The target is a NIPSNAP family protein from the Rhizobium/Agrobacterium group.

Target sequence: MITCYLKYTIDPHKLAEFEDYARLWIPIVNRMGGTHHGYFLPSEGANNIALALFSFPSLAAYEDYRARMAVDPECIAAYELDKCNRSIISFERSFMRPMFG

Starting nanobody, numbered sequentially along its chain: QVQLQESGGGLVQAGGSLRLSCAASGNTDDADLMGWYRQAPGKEREFVAGINWKGGTAYADSVKGRFTISRDNAKNTVYLQMNSLKPEDTAVYYCAVLFIGYGGRASYPDYWGQGTQVTVSS

This is the structural model for those sequences.
């Protein structure tokens, strides 16, 4: 099992737009063979950092997900939403070995 | 940097066919999707068709069964075969190279061609 870690630097004036974007991906990842562990949004502390974590059985499964995602109508719609809103300034992506217990 | 050059647009009668081409230059190795969008006068740009790096394809419902997207990796070129054209298909067609995934490189914008006009007369 491999976990994709995403750290977003977001525009703090566009948190609502980022939340709308993020909400779309949880069910998408889950129906495409992954397990979405959720988004973690600003609360106390930095006002412009959000995290997302989701897992796949392997890197091969993640690569299959990337290919399927690229041509999925819901993902294309989500991508268009993000391009219009421009809530994400930058991000960091890493693949990690999970330890849940 | 990626540069895109479209060709193949023009005037055609309803029921006719056109084949659009989009030659890409530059590095597209990290692209998630290459494809086509269109924009009719007074309307928002809309997705038409796309092809991913494994050859998977997507089509807008309005063009399914009539349009076919394909890719020649050796020429770094995507094609849109448009059959059974309707007046509603009249638009400027834009080629695009998109970096969709959650972790696309932060400094990579999407790339767009200048567009090619397709006009379908009754």
């Amino acid at each position: 099992m491999i976990t994709c870690y995403l750290k977003y630097t977001i525009d703090p004036h566009k948190l609502a737009e980022f939340e709308d974007y993020a909400r779309l991906w949880i069910p998408i990842v889950n129906r495409m063979g992954g397990t979405h562990h959720g988004y973690f949004l600003p609360s106390e502390g930095a006002n412009n950092i959000a995290l997302a974590l989701f897992s796949f059985p392997s890197l091969a499964a993640y690569e299959d997900y990337r290919a399927r995602m690229a041509v999925d109508p819901e993902c294309i719609a989500a991508y268009e939403l993000d391009k219009c809103n421009r809530s994400i300034i930058s991000f960091e992506r890493s693949f990690m070995r999970p330890m849940f217990g | 940097q990626v540069q895109l050059q479209e060709s193949g647009g023009g005037l055609v009668q309803a029921g006719g066919s056109l084949r659009l081409s989009c030659a890409a230059s530059g590095n597209t190795d990290d692209a998630d999707l290459m494809g086509w969008y269109r924009q009719a006068p007074g309307k928002e740009r809309e997705f038409v068709a796309g092809i991913n790096w494994k050859g998977g394809t997507a089509y807008a419902d309005s063009v399914k069964g009539r349009f076919t997207i394909s890719r020649d990796n050796a020429k770094n070129t995507v094609y849109l075969q448009m059959n059974s054209l309707k007046p509603e298909d009249t638009a400027v067609y834009y080629c695009a190279v998109l970096f969709i995934g959650y972790g696309g490189r932060a400094s990579y914008p999407d790339y767009w061609g200048q567009g090619t006009q397709v006009t379908v007369s009754s």

All structures and binding effects described here are computed predictions, and none has been measured.

Trial 1 makes N52→L in the binder's CDR2, where the asparagine hydrogen-bonds to the backbone of target A67 and rests against target V71. The variant is predicted to be strongly affinity-lowering, and the starting design remains the parent, the design on which the next trial builds. No reliable pose emerges. Leucine is similar in size but cannot donate a side-chain hydrogen bond, which suggests that this polar link helps position the loop.

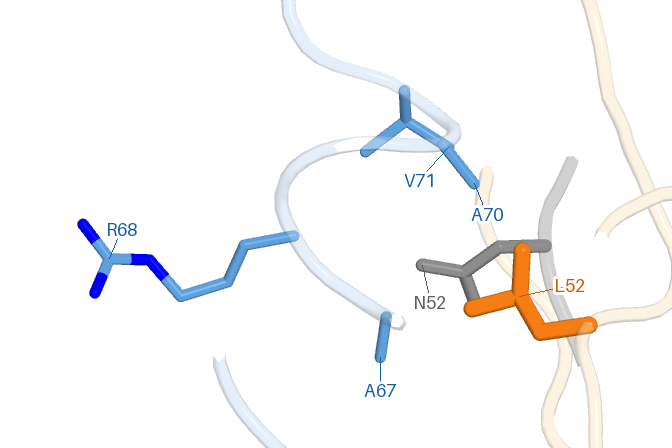
N52→L beside target A67, R68, A70 and V71, with the old side chain gray, the new one orange and target residues blue. Dashes in these pictures mark polar contacts in a single prediction; only those that persist from model to model count as bonds in the text.

Trial 2 combines L33→R in CDR1 with F99→V + Y102→F + A106→Q in CDR3. Binder L33 grazes target A70 and V71, F99 grazes target Y79, Y102 lies against target W25, and A106 has no lasting contact. If tested, the variant should come out level with the parent, which stays. The pose shifts: binder R33 hydrogen-bonds to the backbone of target A70 and F102 meets target R93 and F95, while V99 and Q106 touch little or nothing. Binder I100 leaves target Y79, and D110 loses its salt bridge to target K83, so gains and losses plausibly cancel.

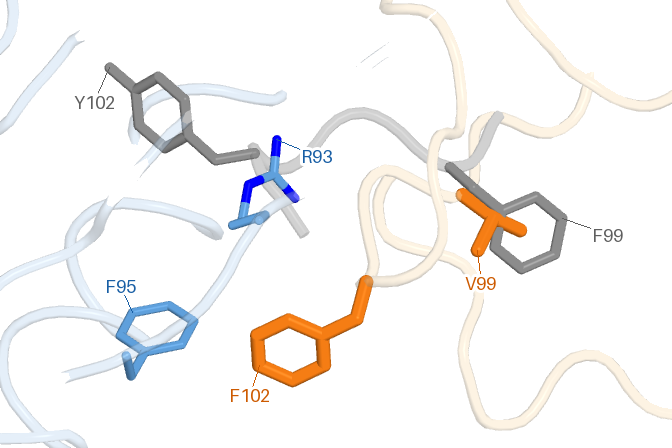
Y102→F and F99→V with target R93 and F95, the old binder overlaid on the new pose.

Trial 3 is G104→L, at a CDR3 glycine that only brushes target F91 and R93. Taken alone, this substitution may well make the modelled binding tighter, and it is carried forward. The leucine settles against target Y62, and its backbone hydrogen-bonds to target R93. In this parent, a nonpolar side chain probably covers surface that glycine leaves open.

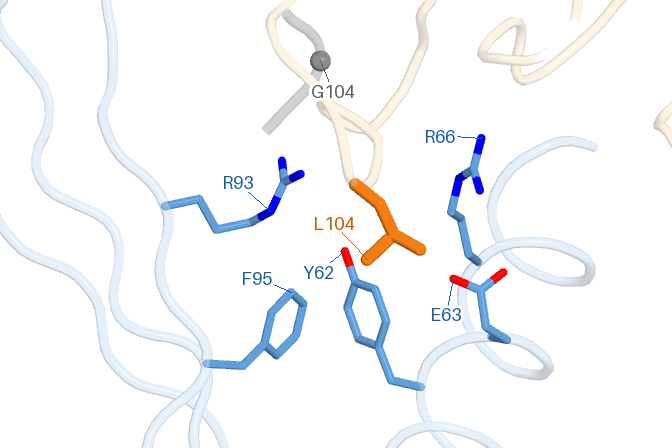
G104→L among target Y62, E63, R66, R93 and F95, the old binder overlaid on the new pose.

Trial 4 tests G103→W + L104→N in CDR3. Both old residues make backbone hydrogen bonds to target R93, and L104 also touches target Y62. The predicted consequence is weakened binding, and the parent is kept. Binder W103 reaches target F91, but N104 has no stable partner and the hydrogen bonds from both positions disappear. The new aromatic contact apparently cannot repay these losses, though either substitution could be responsible.

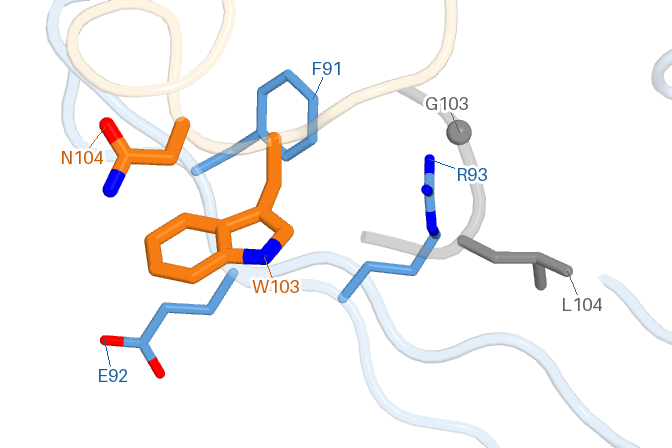
G103→W and L104→N near target F91, E92 and R93, the old binder overlaid on the new pose.

Trial 5 pairs T57→A in CDR2 with D110→S in CDR3. The threonine scarcely reaches target V71, whereas the aspartate hydrogen-bonds to target Y79, lies against it and forms a salt bridge with target K83. Relative to the parent, the variant is predicted to bind far worse, and it is dropped. The complex cannot be modelled with confidence. Since serine is shorter and uncharged, losing the aspartate is the likelier cause, although the two changes are not separated.

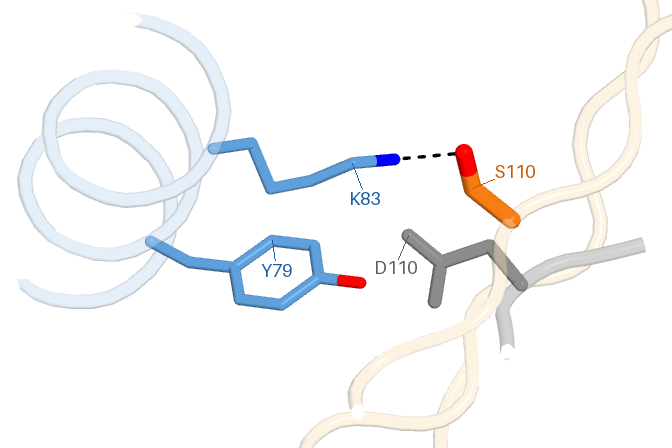
D110→S with target Y79 and K83.

Trial 6 makes K54→R + F99→N. In this parent, K54 of CDR2 rests on target A67, and F99 of CDR3 skims target Y79. With these substitutions, the computed association seems to improve, and both pass into the new parent. Binder R54 keeps the A67 contact and forms a salt bridge with target D64, while N99 stays peripheral. Next door, binder I100 gains contact with target M69 and I76, although framework Y37 loses its packing against target E80. Arginine's reach toward the acid may help, as may a resettling of CDR3.

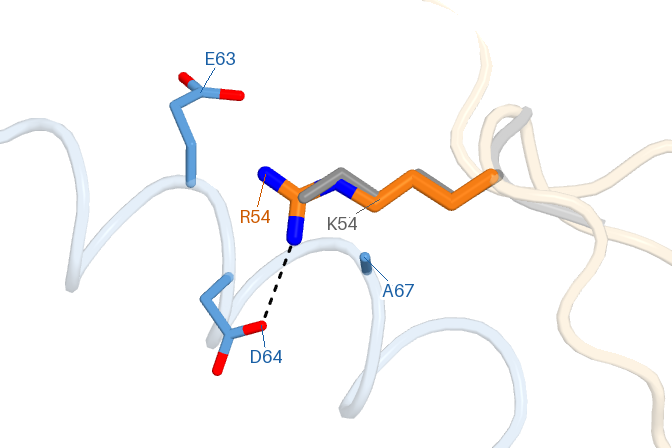
K54→R beside target E63, D64 and A67.

Trial 7 tries L98→F + Y102→R in CDR3. Binder L98 sits against target Y79. Binder Y102 now touches target Y21, I88 and F91, hydrogen-bonds to target D82, and uses its backbone to bond to target R66 and R93. The variant is predicted to be affinity-lowering, so the parent stands. Binder F98 still meets Y79, but R102 retains only F91, and binder I100 and D110 lose packing against target M69 and Y79, respectively. A positive charge may be unwelcome near the target's arginines, or the larger residue at 98 may disturb the loop.

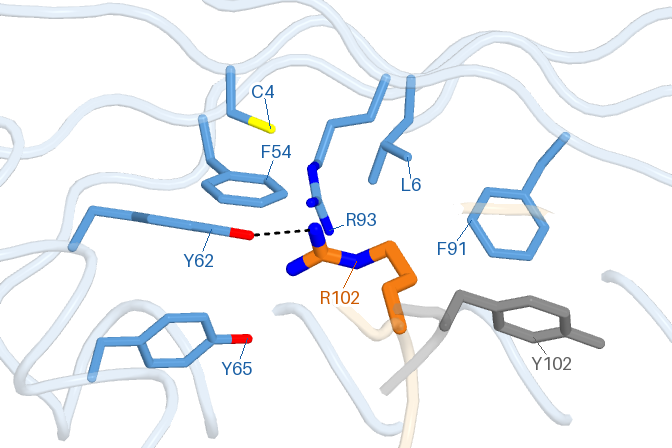
Y102→R with target C4, L6, F54, Y62, Y65, F91 and R93.

Trial 8 joins W53→Y in CDR2 to G103→E in CDR3. The tryptophan leans on target R66 and A67, and the glycine backbone hydrogen-bonds to target R93. If tested, this pair is expected to fall behind the parent, so neither is kept. Binder E103 forms salt bridges with target R66 and R93 and touches target F91, yet the backbone bonds from binder positions 102 and 103 to R93 vanish, and Y53 keeps only A67. Complementary charges may not compensate for lost backbone pairing and a smaller aromatic ring.

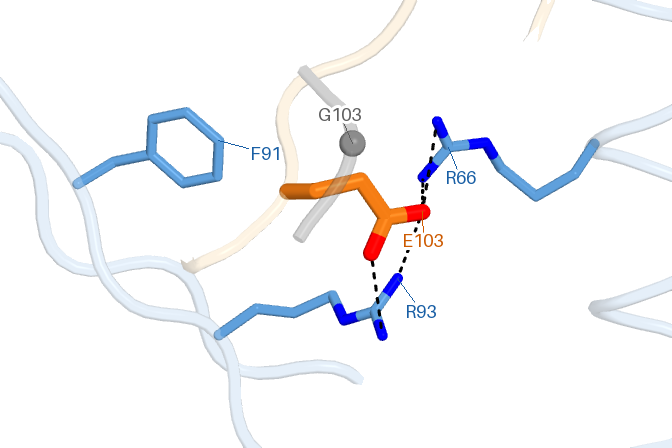
G103→E with target R66, F91 and R93.

Trial 9 makes Y102→G + A106→G in CDR3. The tyrosine has the broad contacts described in trial 7, including target Y21, D82, I88 and F91, and the alanine also rests on F91. Taken together, these substitutions may well tighten the predicted binding, and the variant becomes the parent. Binder G102 keeps just its backbone bond to target R66, G106 hardly touches F91, and G101 gains a backbone bond to target R93. The lost side-chain contacts do not explain an improvement. Possibly a glycine-rich loop can adopt a less strained shape against the target.

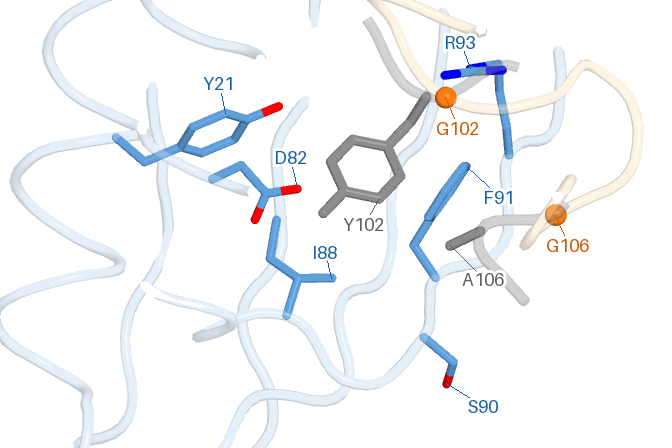
Y102→G and A106→G with target Y21, D82, I88, S90, F91 and R93.

Trial 10 combines G56→E + A58→I in CDR2 with Y108→D + P109→Y in CDR3. Binder G56 grazes target V71 and A58 lies against it, while the CDR3 pair makes no persistent contact. The computed consequence is strengthened binding, and all four substitutions are carried forward. Binder E56 now rests on V71, and I58 spreads across target V71, D72 and P73. Binder D108 and Y109 remain out of contact. Fuller coverage of this largely nonpolar patch is the simplest explanation, though no single substitution can be credited.

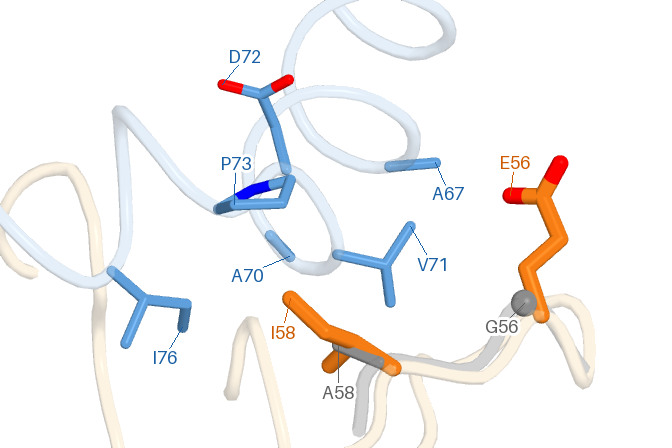
A58→I and G56→E near target A67, A70, V71, D72, P73 and I76.

Trial 11 is L104→G + Y109→L in CDR3. Binder L104 by now lies against target R93, and Y109 has no regular target partner. Relative to the parent, predicted binding is probably the same, and the parent is retained. Binder G104 only brushes R93, and L109 stays clear of the target. The leucine that helped in trial 3 may matter less in the remodelled loop, unless the change at 109 offsets its loss.

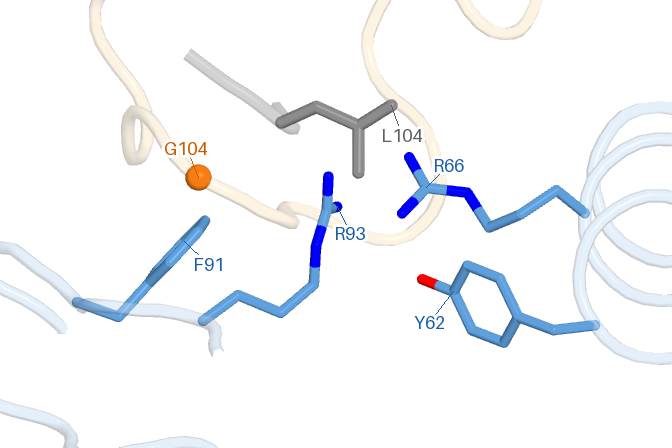
L104→G with target Y62, R66, F91 and R93.

Trial 12 tests N52→I in CDR2 + D110→L in CDR3. The asparagine bonds to the backbone of target A67 and touches target V71, and the aspartate engages target Y79 and K83. With this pair, the modelled association seems to deteriorate sharply, and the variant is discarded. Binder I52 hardly reaches A67. Binder L110 lies against target Y79 and E80 and bonds to K83 through its backbone, but cannot form a salt bridge. The pose shifts, with binder W53 and R54 leaving A67 and framework Y37 losing its hydrogen bond to E80. As trials 1 and 5 also suggest, these polar side chains probably hold the binder in register.

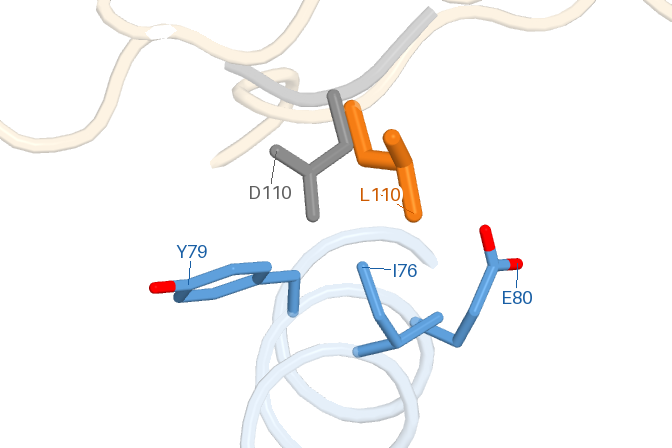
D110→L beside target I76, Y79 and E80, the old binder overlaid on the new pose.

Trial 13 makes R54→H in CDR2 + I100→W in CDR3. The arginine pairs with target D64 and touches target A67, while the isoleucine nestles among target M69, A70, C75, I76 and Y79. The variant is predicted to be strongly affinity-lowering and is not adopted. Binder H54 keeps A67 but loses the salt bridge, as might be expected of a shorter, mostly neutral side chain. Binder W100 reaches target W25 but gives up A70 and I76, so its flat ring may fit this site less well than a branched chain. Either change could account for much of the loss.

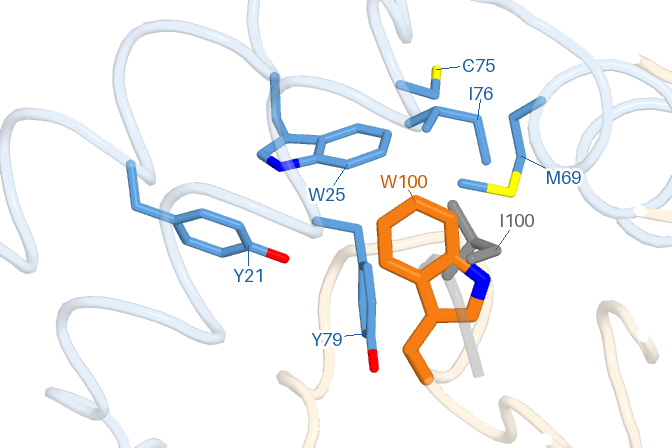
I100→W among target Y21, W25, M69, C75, I76 and Y79, the old binder overlaid on the new pose.

Trial 14 pairs I58→A in CDR2 with G102→F in CDR3. The isoleucine covers target V71, D72 and P73, and the glycine backbone bonds to target R66. If tested, the variant should come out behind the parent, which is kept. Binder A58 holds only V71, and E56 loses its contact with that residue. Binder F102 touches target Y8, Y21, I88 and F91 and adds a backbone bond to target R93. As in trial 9, richer contacts at 102 do not go with better predicted binding, although the thinner CDR2 packing could itself explain this result.

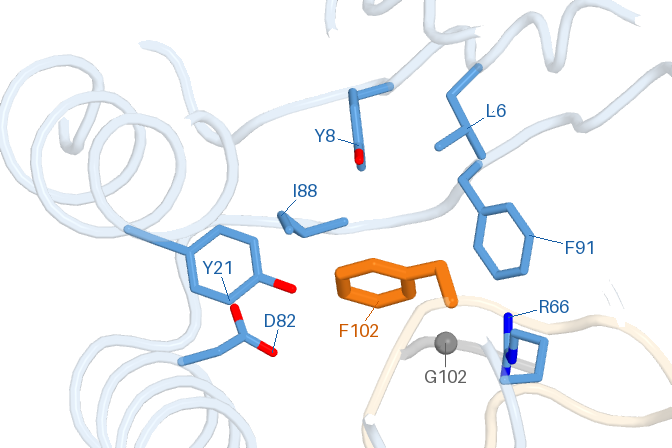
G102→F with target L6, Y8, Y21, R66, D82, I88 and F91.

Trial 15 combines E56→S + I58→A in CDR2 with N99→Y + Y109→P in CDR3. Binder E56 touches target V71, I58 spans target V71 through P73, N99 skims target R66 and Y79, and Y109 has no lasting contact. In the prediction, this variant may well bind far less tightly than the parent, and it is set aside. Binder S56 and A58 still reach V71, but D72 and P73 are uncovered. Binder Y99 only grazes Y79, P109 stays out of contact, and I100 loses target A70. Shrinking position 58 again accompanies a loss, although the contacts alone do not explain one this large.

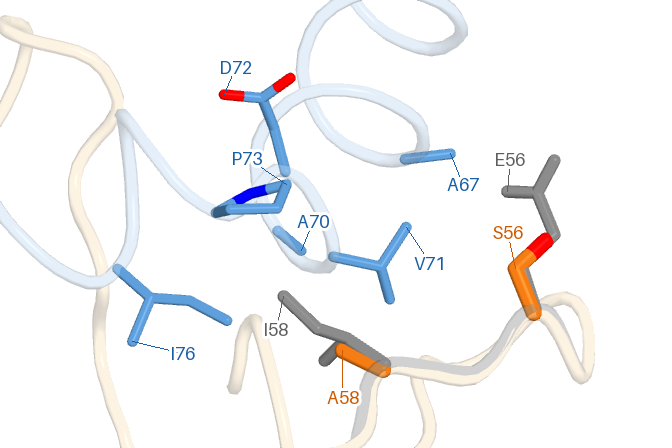
I58→A and E56→S near target A67, A70, V71, D72, P73 and I76.

Trial 16 is G101→S, at a CDR3 glycine whose backbone hydrogen-bonds to target R93. The predicted consequence is preserved binding, and the parent stays. The serine gives up that bond but touches target M69, and binder L33 gains contact with target A70. There appears to be room for a small side chain here, with the exchange of contacts roughly even.

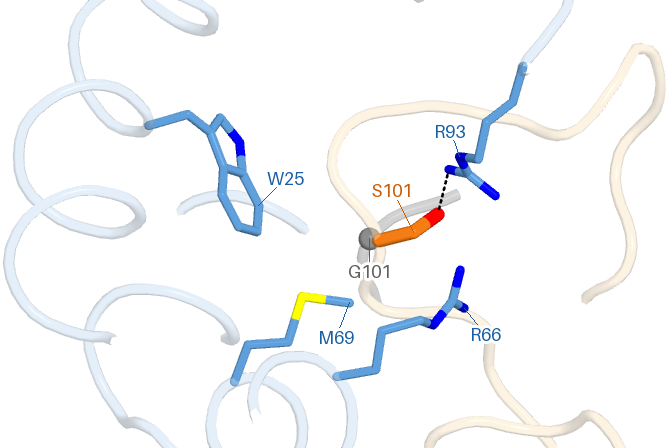
G101→S with target W25, R66, M69 and R93.

The best design overall is the one made in trial 10. It carries K54→R + G56→E + A58→I + F99→N + Y102→G + G104→L + A106→G + Y108→D + P109→Y, has a confidently modelled interface, and is predicted to bind far better than the starting nanobody.

Final sequence: QVQLQESGGGLVQAGGSLRLSCAASGNTDDADLMGWYRQAPGKEREFVAGINWRGETIYADSVKGRFTISRDNAKNTVYLQMNSLKPEDTAVYYCAVLNIGGGLRGSDYDYWGQGTQVTVSS

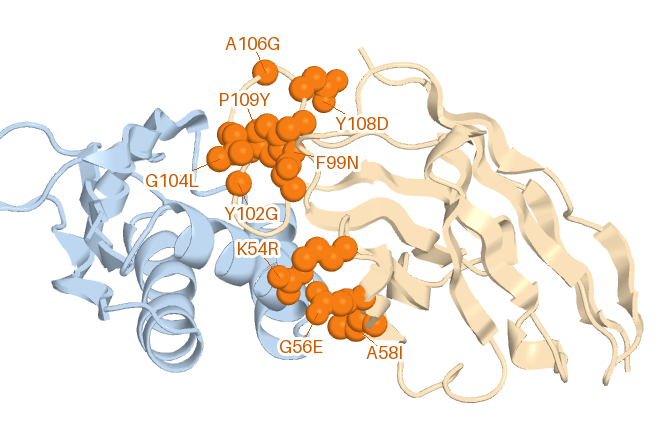
The whole final complex, with the target pale blue, the binder pale orange and side chains that differ from the start as orange spheres.

Against this target, the predictions favor nonpolar packing held in place by well-placed polar groups. The polar anchors are binder N52, bonding to the backbone of target A67, and binder D110, engaging target Y79 and K83. Every variant that replaces either fares far worse in the models. Binder R54 and D32 add salt bridges to target D64 and R66, respectively, and framework Y37 hydrogen-bonds to target E80, though D32 and Y37 are never varied.

For packing, the models favor branched aliphatic side chains: binder I100 among target M69, A70, C75, I76 and Y79, binder I58 across target V71 through P73, and binder L98 against Y79. Binder W53 rests on target A67. At the CDR3 tip, they favor glycines at 101 through 103, whose backbone bonds to target R66 and R93. Serine is tolerated at 101, and leucine at 104 helps early but seems dispensable later.

The changes to avoid are replacing the polar anchors and, more tentatively because they are tried only in combination, shortening binder positions 54 or 58, putting aromatic rings at 98 or 100, and adding bulk or charge at 103 or arginine at 102. At the loop tip, extra side-chain contacts are a poor guide to predicted binding.